# Nanobody design against a TIGR03086 family protein

The target, a TIGR03086 family protein from Allokutzneria: MPVSEAILRYRRAMAGFDAVAGAVPADRWTAASPCRGWTARDIVGHVLASQDMLFAWIAGKRPTVPDEDPSARVGEDPRGAWRTTYAEVDTALADPGLAARPVTTYPGGPSTVDEILDSGLVEPLVHAWDLARATGVEYAMDGALATECLRAMKEHEQRVRLSGMFGSENPVTADATPGDRLLAFLGREPV

The starting nanobody, numbered sequentially: EVQLLESGGGLVQPGGSLRLSCAASGRTDGLTAFGWFRQAPGKGREFVATISPKKDSTYYGDSVKGRFTISRDNSKNTAYLQMNSLRAEDTAVYYCAAFLGLKGDLNPFGLQLYWGQGTQVTVSS

Co-folded model of the target and the binder:
């Protein structure tokens, strides 16, 4: 049976986030991040809420409404909360029948597991950079993941811009890495 | 499930004004943004305006900039479209759209899109 490329990409992005989260020094969880108004622990709480939504869809369930305070999702132990969800997600992604599972989200929304995972790839991939920047952890964004993520987001650029959830795209140089290009597209300053 | 109810459409003379309302009801937790779209006879659905809760950002289609204003009242889960200096080409069915989902989500499909039934606006002498 062929292995889903969307699943492989998602597992790699989640592993990248896990590596950053595992390296955060204990006294850095309250550090300010590139996401205005969010600390490092807020980033983790938000990424966990994103996982809750995607994997509710995959399970055929209605996602719960997330708390407006992202830190409510992590409580007093952001690393532990992350590790619990990461283990659950990684186990679900290892199910060989996962990619063939029928899903229903909402009219006009993603309609396959691959589409759900490809649409959500940006969350663990980009927020690993945000978390690393907030906490001083070293992080190098996977160039192949960044290239695919940017390609997928540009297919829905009008929807992205209409939502009002991103800043304006920043300029890049001709020698910008794929990661820098993705970050700039999302209104971040890569350097 | 979210229900959207548009009101305020009608017949108006060129140069006149109308104010559309869109009230969201039902499971409105997670409501993040409203939009207005319109469909003229024989044409596709055209973007008119959107308002998001982040930074109170508004965006307008080129054909309505300077004449239309979108606003919202979060306590009533209601969006408004003030339409001034109306022209014959503004004649259309106007649809409210609502976006629900995780605030700050980078996922383009993390915001679920719901549509109202539409309200007719007719600009005629």

All structures and binding effects described here were predicted by computer, not measured.

## Candidate 1: K54N/P108F/L113D

In the nanobody's CDR3, Pro108 packed against the target's His156 and Val160 and made a backbone hydrogen bond to Arg159, while Leu113 grazed Tyr106 and Arg159. Lys54, in CDR2, had no stable partner. Replacing all three gave a predicted loss. No reliable pose emerged, and the blame could not be assigned to one mutation.

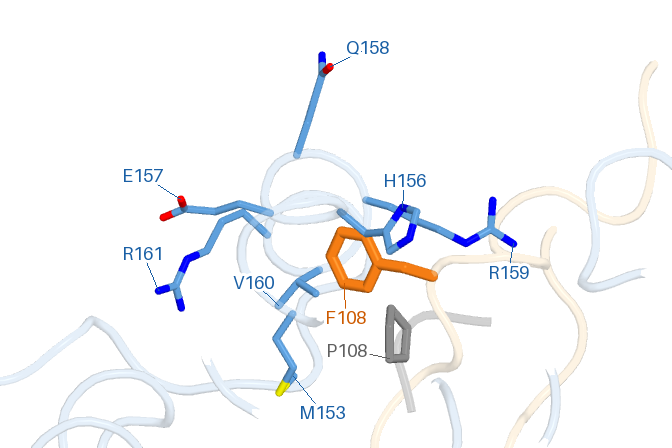
P108F overlaid on the parent's pose near His156, Arg159 and Val160, with the old side chain gray, the new one orange and target residues blue. Dashes in these pictures mark polar contacts in a single prediction; the text follows the consensus of the predictions, so the two can differ.

## Candidate 2: P108I

Here only Pro108, beside the target's His156, Arg159 and Val160, was changed. The result was a predicted loss, with no trustworthy pose. Proline restricts the backbone, so this version of the loop may have relied on it for shape.

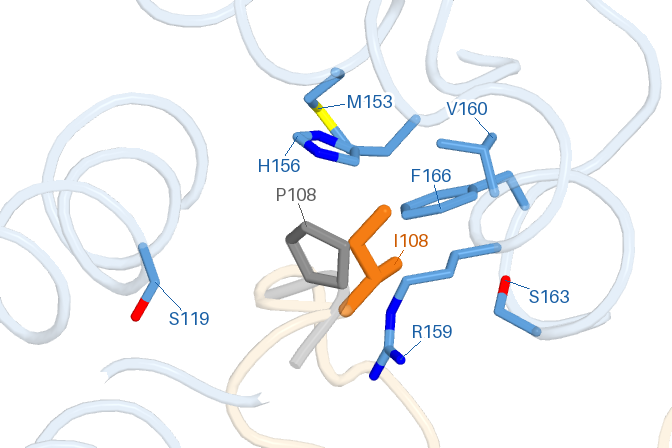
P108I with the target's His156, Arg159 and Val160.

## Candidate 3: Q112E

Gln112 of CDR3 rested against the target's Tyr106. Glutamate brought a predicted gain, and this candidate became the parent. Glu112 kept Tyr106, added packing on Trp57 and formed a salt bridge with Arg62. Elsewhere, the nanobody's Phe37 reached Gln158 and its Leu102 reached Met53. Placing a negative charge near an arginine, with little change in size, probably helped.

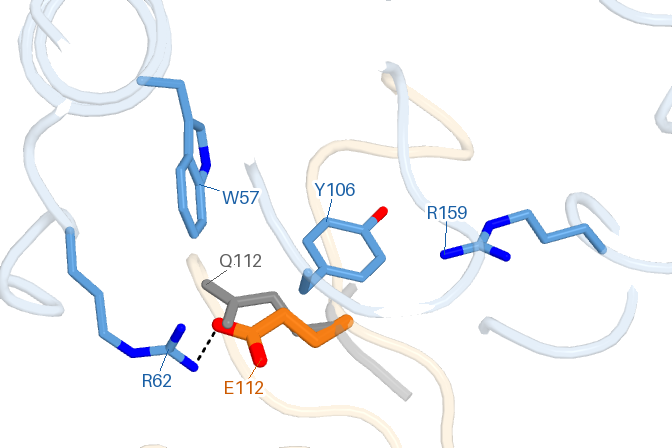
Q112E with the target's Trp57, Arg62 and Tyr106.

## Candidate 4: P108M

Methionine replaced Pro108, which in this parent lay against the target's Arg159 and Val160 and hydrogen-bonded to Arg159 through its backbone. A large predicted loss followed, and the pose was uncertain. As with isoleucine, hydrophobicity alone did not seem to make up for the proline ring.

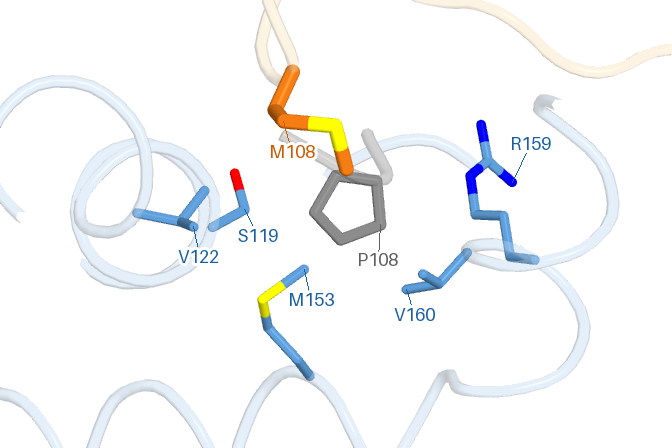
P108M overlaid on the parent's pose near the target's Arg159 and Val160.

## Candidate 5: G101H

Gly101 of CDR3 only brushed the target's Met53 and Val65. Histidine produced a predicted loss. It packed on Met165, and the nanobody's Lys103 and Gly104 found new hydrogen bonds, but its Leu102 left Ala49 and Ser50 and its Leu106 stopped packing on Glu123. The added bulk apparently rearranged the loop at the expense of existing packing.

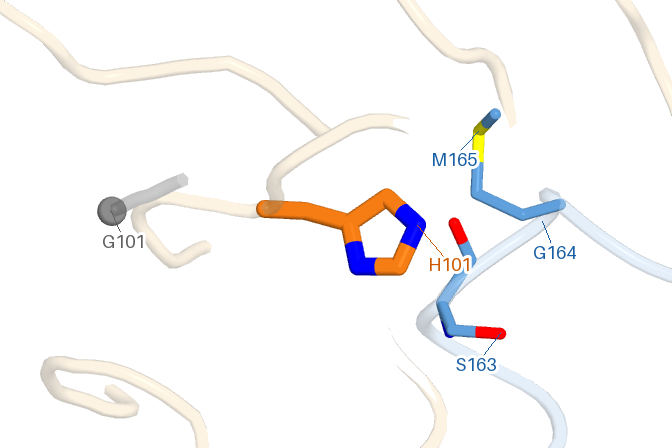
G101H near the target's Ser163, Gly164 and Met165, with the parent laid onto the new pose.

## Candidate 6: G101H/F109L/G110L

The histidine at 101 was now combined with two more CDR3 mutations. Phe109 packed on the target's Pro110, Ser119, His156 and Arg159, with a backbone hydrogen bond to Tyr106, whereas Gly110 had no lasting contact. Together they caused a large predicted loss and left no dependable pose. G101H had been unfavorable alone, but the effects of the two leucines could not be separated.

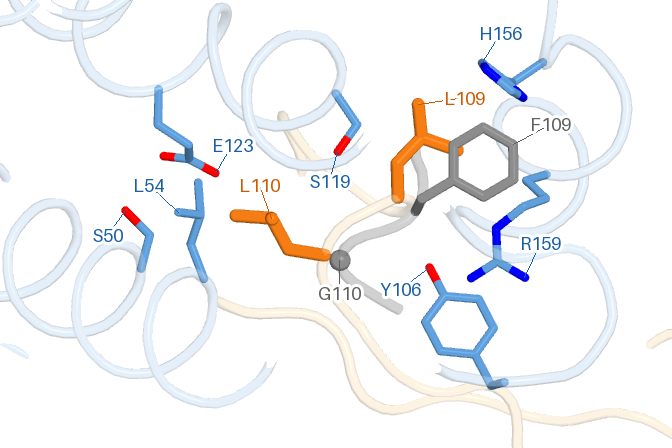
F109L and G110L with the target's Tyr106, Ser119, His156 and Arg159.

## Candidate 7: D105Y/L106F/N107D

In CDR3, Asp105 sat near the target's similarly charged Glu123. Leu106 packed on Val122, Glu123, Val126, His127 and Phe166, with a backbone hydrogen bond to Glu123, and Asn107 hydrogen-bonded to Ser119 and touched Gly120. The predicted loss from changing all three was large. Without a credible pose, crowding by the aromatic rings and the cost of burying Asp107 remained only possibilities.

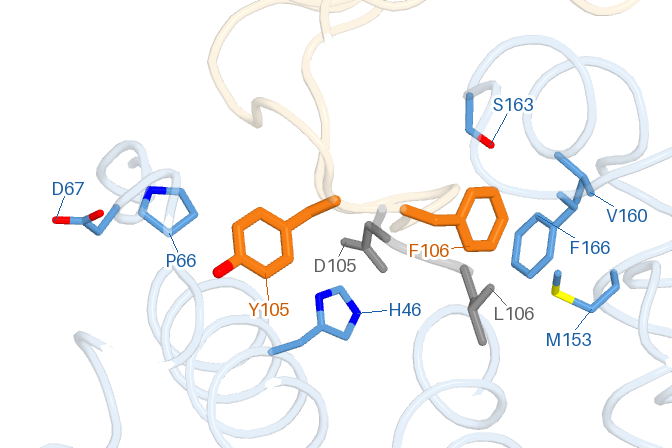
D105Y and L106F with target residues including His46, Pro66, Val160 and Phe166.

## Candidate 8: F109Y

This mutation added a hydroxyl to the ring lying among the target's Pro110, Ser119, His156 and Arg159. Predicted binding was essentially unchanged, and the parent was kept. Tyr109 preserved the old contacts and hydrogen-bonded to His156, while the nanobody's Pro108 lost its packing on Arg159. The new bond may have merely offset that loss and the cost of taking a hydroxyl out of water.

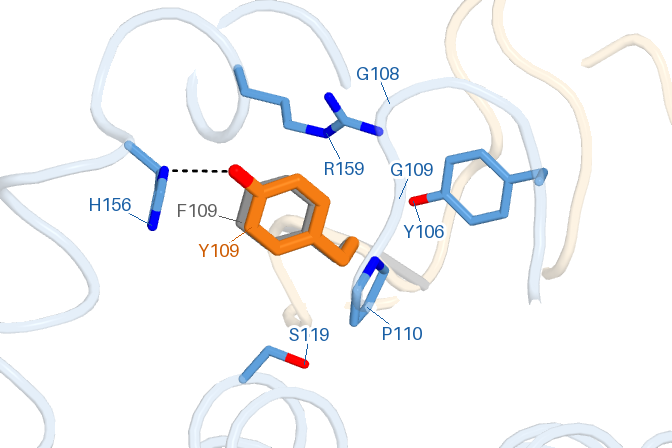
F109Y with the target's Pro110, Ser119, His156 and Arg159.

## Candidate 9: Y114E

Tyr114, at the end of CDR3, made glancing contact with the target's Arg62. Exchanging it for glutamate led to a predicted loss. Glu114 found no steady partner despite the nearby positive charge, and the nanobody's Phe37 lost Gln158. The tyrosine may have supported the base of the loop.

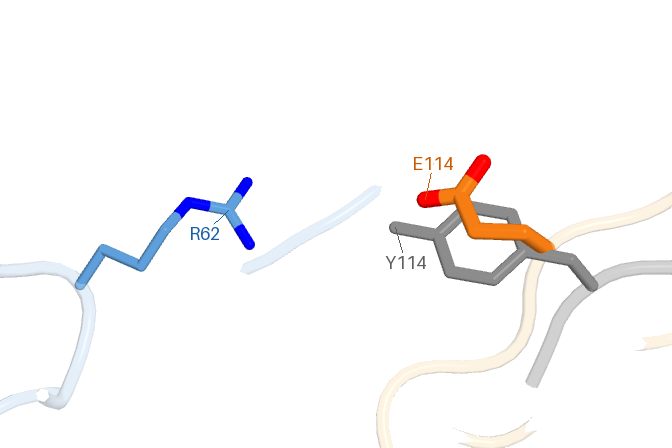
Y114E and the target's Arg62.

## Candidate 10: G30I

Gly30 in CDR1 lay just within reach of the target's Val65. With isoleucine there, the candidate showed a predicted loss. Ile30 did pack on Val65, but the nanobody's Phe99 lost Ser163 and its Pro108 no longer packed on Arg159. A contact at the edge seemed to cost more central ones.

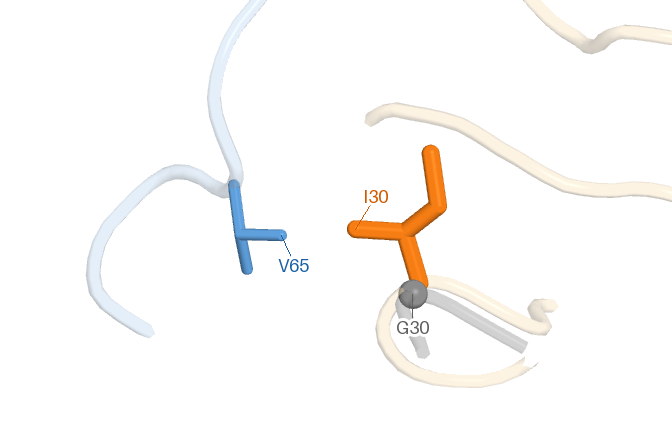
G30I and the target's Val65.

## Candidate 11: D105K

This mutation reversed the charge of Asp105, which lay close to the target's acidic Glu123. It gave a large predicted loss, and the nanobody could not be placed with confidence. The earlier contacts did not explain this, but removing an apparent repulsion was evidently not enough.

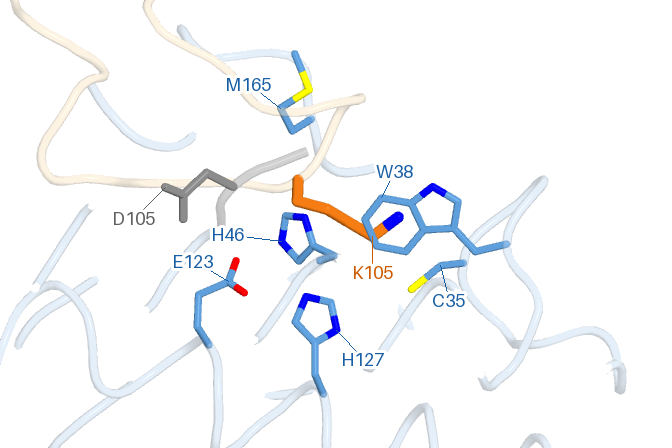
D105K overlaid on the parent's pose near the target's His46, Glu123 and His127.

## Candidate 12: L113F

The nanobody's Leu113 packed on the target's Arg159. Enlarging it to phenylalanine resulted in a predicted loss. Phe113 kept Arg159 and reached Leu162, but the nanobody's Leu102 came away from Met53. The ring may have nudged the loop out of its better fit.

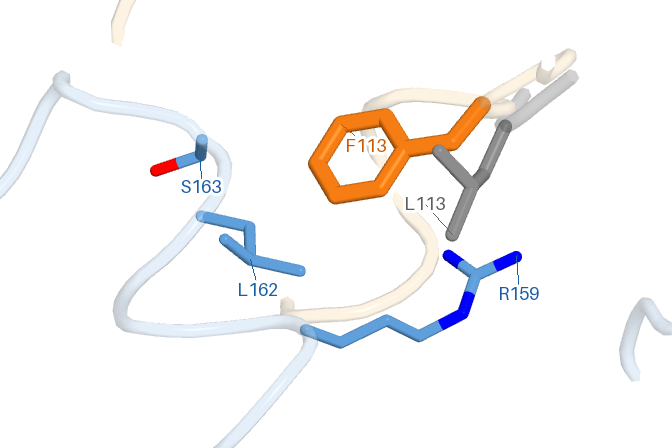
L113F with the target's Arg159, Leu162 and Ser163.

## Candidate 13: K103L/P108I/F109L

Lys103 of CDR3 only skimmed the target's Trp38 and His46 in this parent. Pro108 lay on Arg159 and Val160, and Phe109 on Pro110, Ser119, His156 and Arg159. The combination yielded a predicted gain and became the new parent.

Ile108 retained proline's contacts and extended to Ser163 and Met165. Leu109 packed on Ser119, Ala152 and His156 but lacked the backbone bond to Tyr106, and Leu103 only grazed His46. The nanobody's Phe47, Ala97 and Trp115 gained contacts with Arg161, Leu162 and Gln158, respectively. Since P108I alone had been unfavorable in the starting design, context seemed to matter. Perhaps the smaller residue at 109 made room for isoleucine, though no candidate isolated that effect.

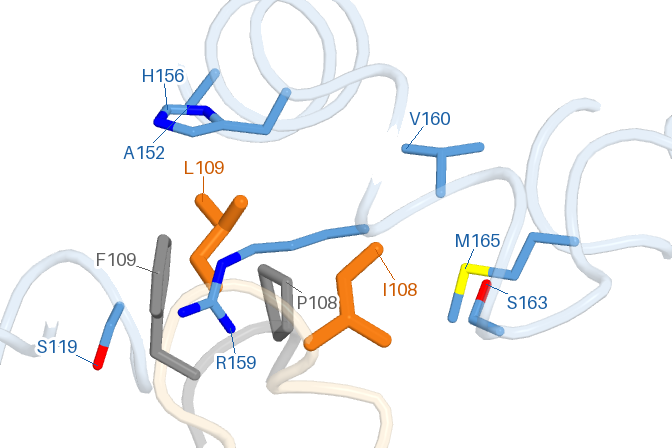
P108I and F109L with the target's Ser119, Ala152, His156, Arg159, Val160 and Met165.

## Candidate 14: T50D

Thr50 of CDR2 packed on the target's Leu162 and hydrogen-bonded to its backbone. Aspartate caused a large predicted loss. Asp50 gave up both interactions and only brushed Ser163 and Gly164. CDR3 gained contacts with Phe166 and Tyr106 but lost Met165 and Ala152, and the nanobody's Trp115 left Gln158. The likely reason was that a carboxylate can neither donate a hydrogen bond to a backbone carbonyl nor sit comfortably against leucine.

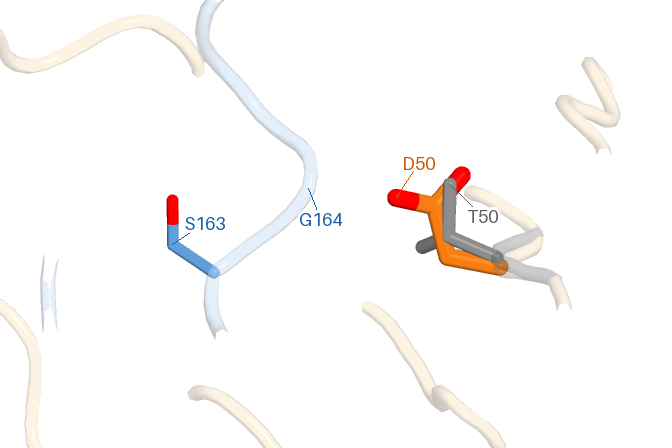
T50D near the target's Ser163 and Gly164, with the parent laid onto the new pose.

## Candidate 15: G110L

In the current parent, the nanobody's Gly110 made a backbone hydrogen bond to the target's Tyr106. Leucine delivered a predicted gain and was carried forward. Leu110 packed on Trp57, Thr105, Pro110 and Ile116, and the pose shifted. The nanobody's Leu102 traded His46 for Pro63 and Val65, its Asp105 met Met53, and its Arg27 moved away from the similarly charged Arg62. Filling a largely hydrophobic patch probably helped, as may the relief of that repulsion. The same mutation had been part of the large predicted loss in candidate 6, with different companions and a different parent.

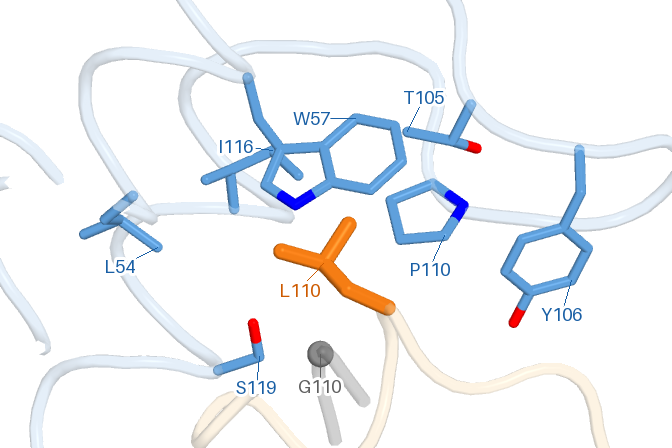
G110L with the target's Trp57, Thr105, Pro110 and Ile116.

## The final design

The best design overall carried K103L/P108I/F109L/G110L/Q112E, with a confidently modelled interface and a large predicted gain over the start.

Its sequence: EVQLLESGGGLVQPGGSLRLSCAASGRTDGLTAFGWFRQAPGKGREFVATISPKKDSTYYGDSVKGRFTISRDNSKNTAYLQMNSLRAEDTAVYYCAAFLGLLGDLNILLLELYWGQGTQVTVSS

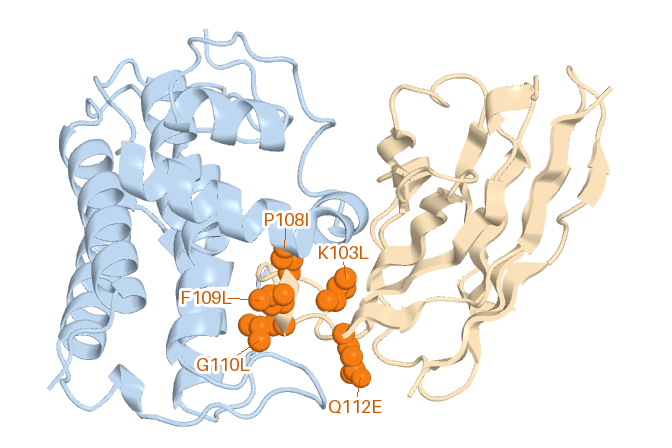
The final complex, with the target pale blue, the nanobody pale orange and the side chains that differ from the start as orange spheres.

## What this target wants from a binder

The predictions favored a CDR3 rich in aliphatic side chains: Leu102 on the target's Met53, Pro63 and Val65, Leu106 on His46 and Ser50, Ile108 on Arg159 and Val160, Leu109 between Ser119 and His156, and Leu110 against Trp57 and Ile116. Ile108 and Leu109 were favored as part of a set with Leu103. Backbone hydrogen bonds from positions 108, 109 and 111 tied the loop to the target's Arg159 or Tyr106, while the polar Asp105 and Asn107 bonded to Trp57 and Ser119, respectively. Glutamate was preferred to glutamine at 112, although its salt bridge did not persist in the final pose.

The target's Leu162 formed a second center, surrounded by the nanobody's Phe37, Thr50, Ala97 and Phe99. There the predictions favored a small, neutral hydrogen-bond donor at position 50.

They disfavored acidic residues at nanobody positions 50 and 114, lysine at 105, added bulk at 30, 101 and 113, and replacing Pro108 on its own. New contacts often came with losses elsewhere, so the favored designs were those in which the loop fitted as a whole.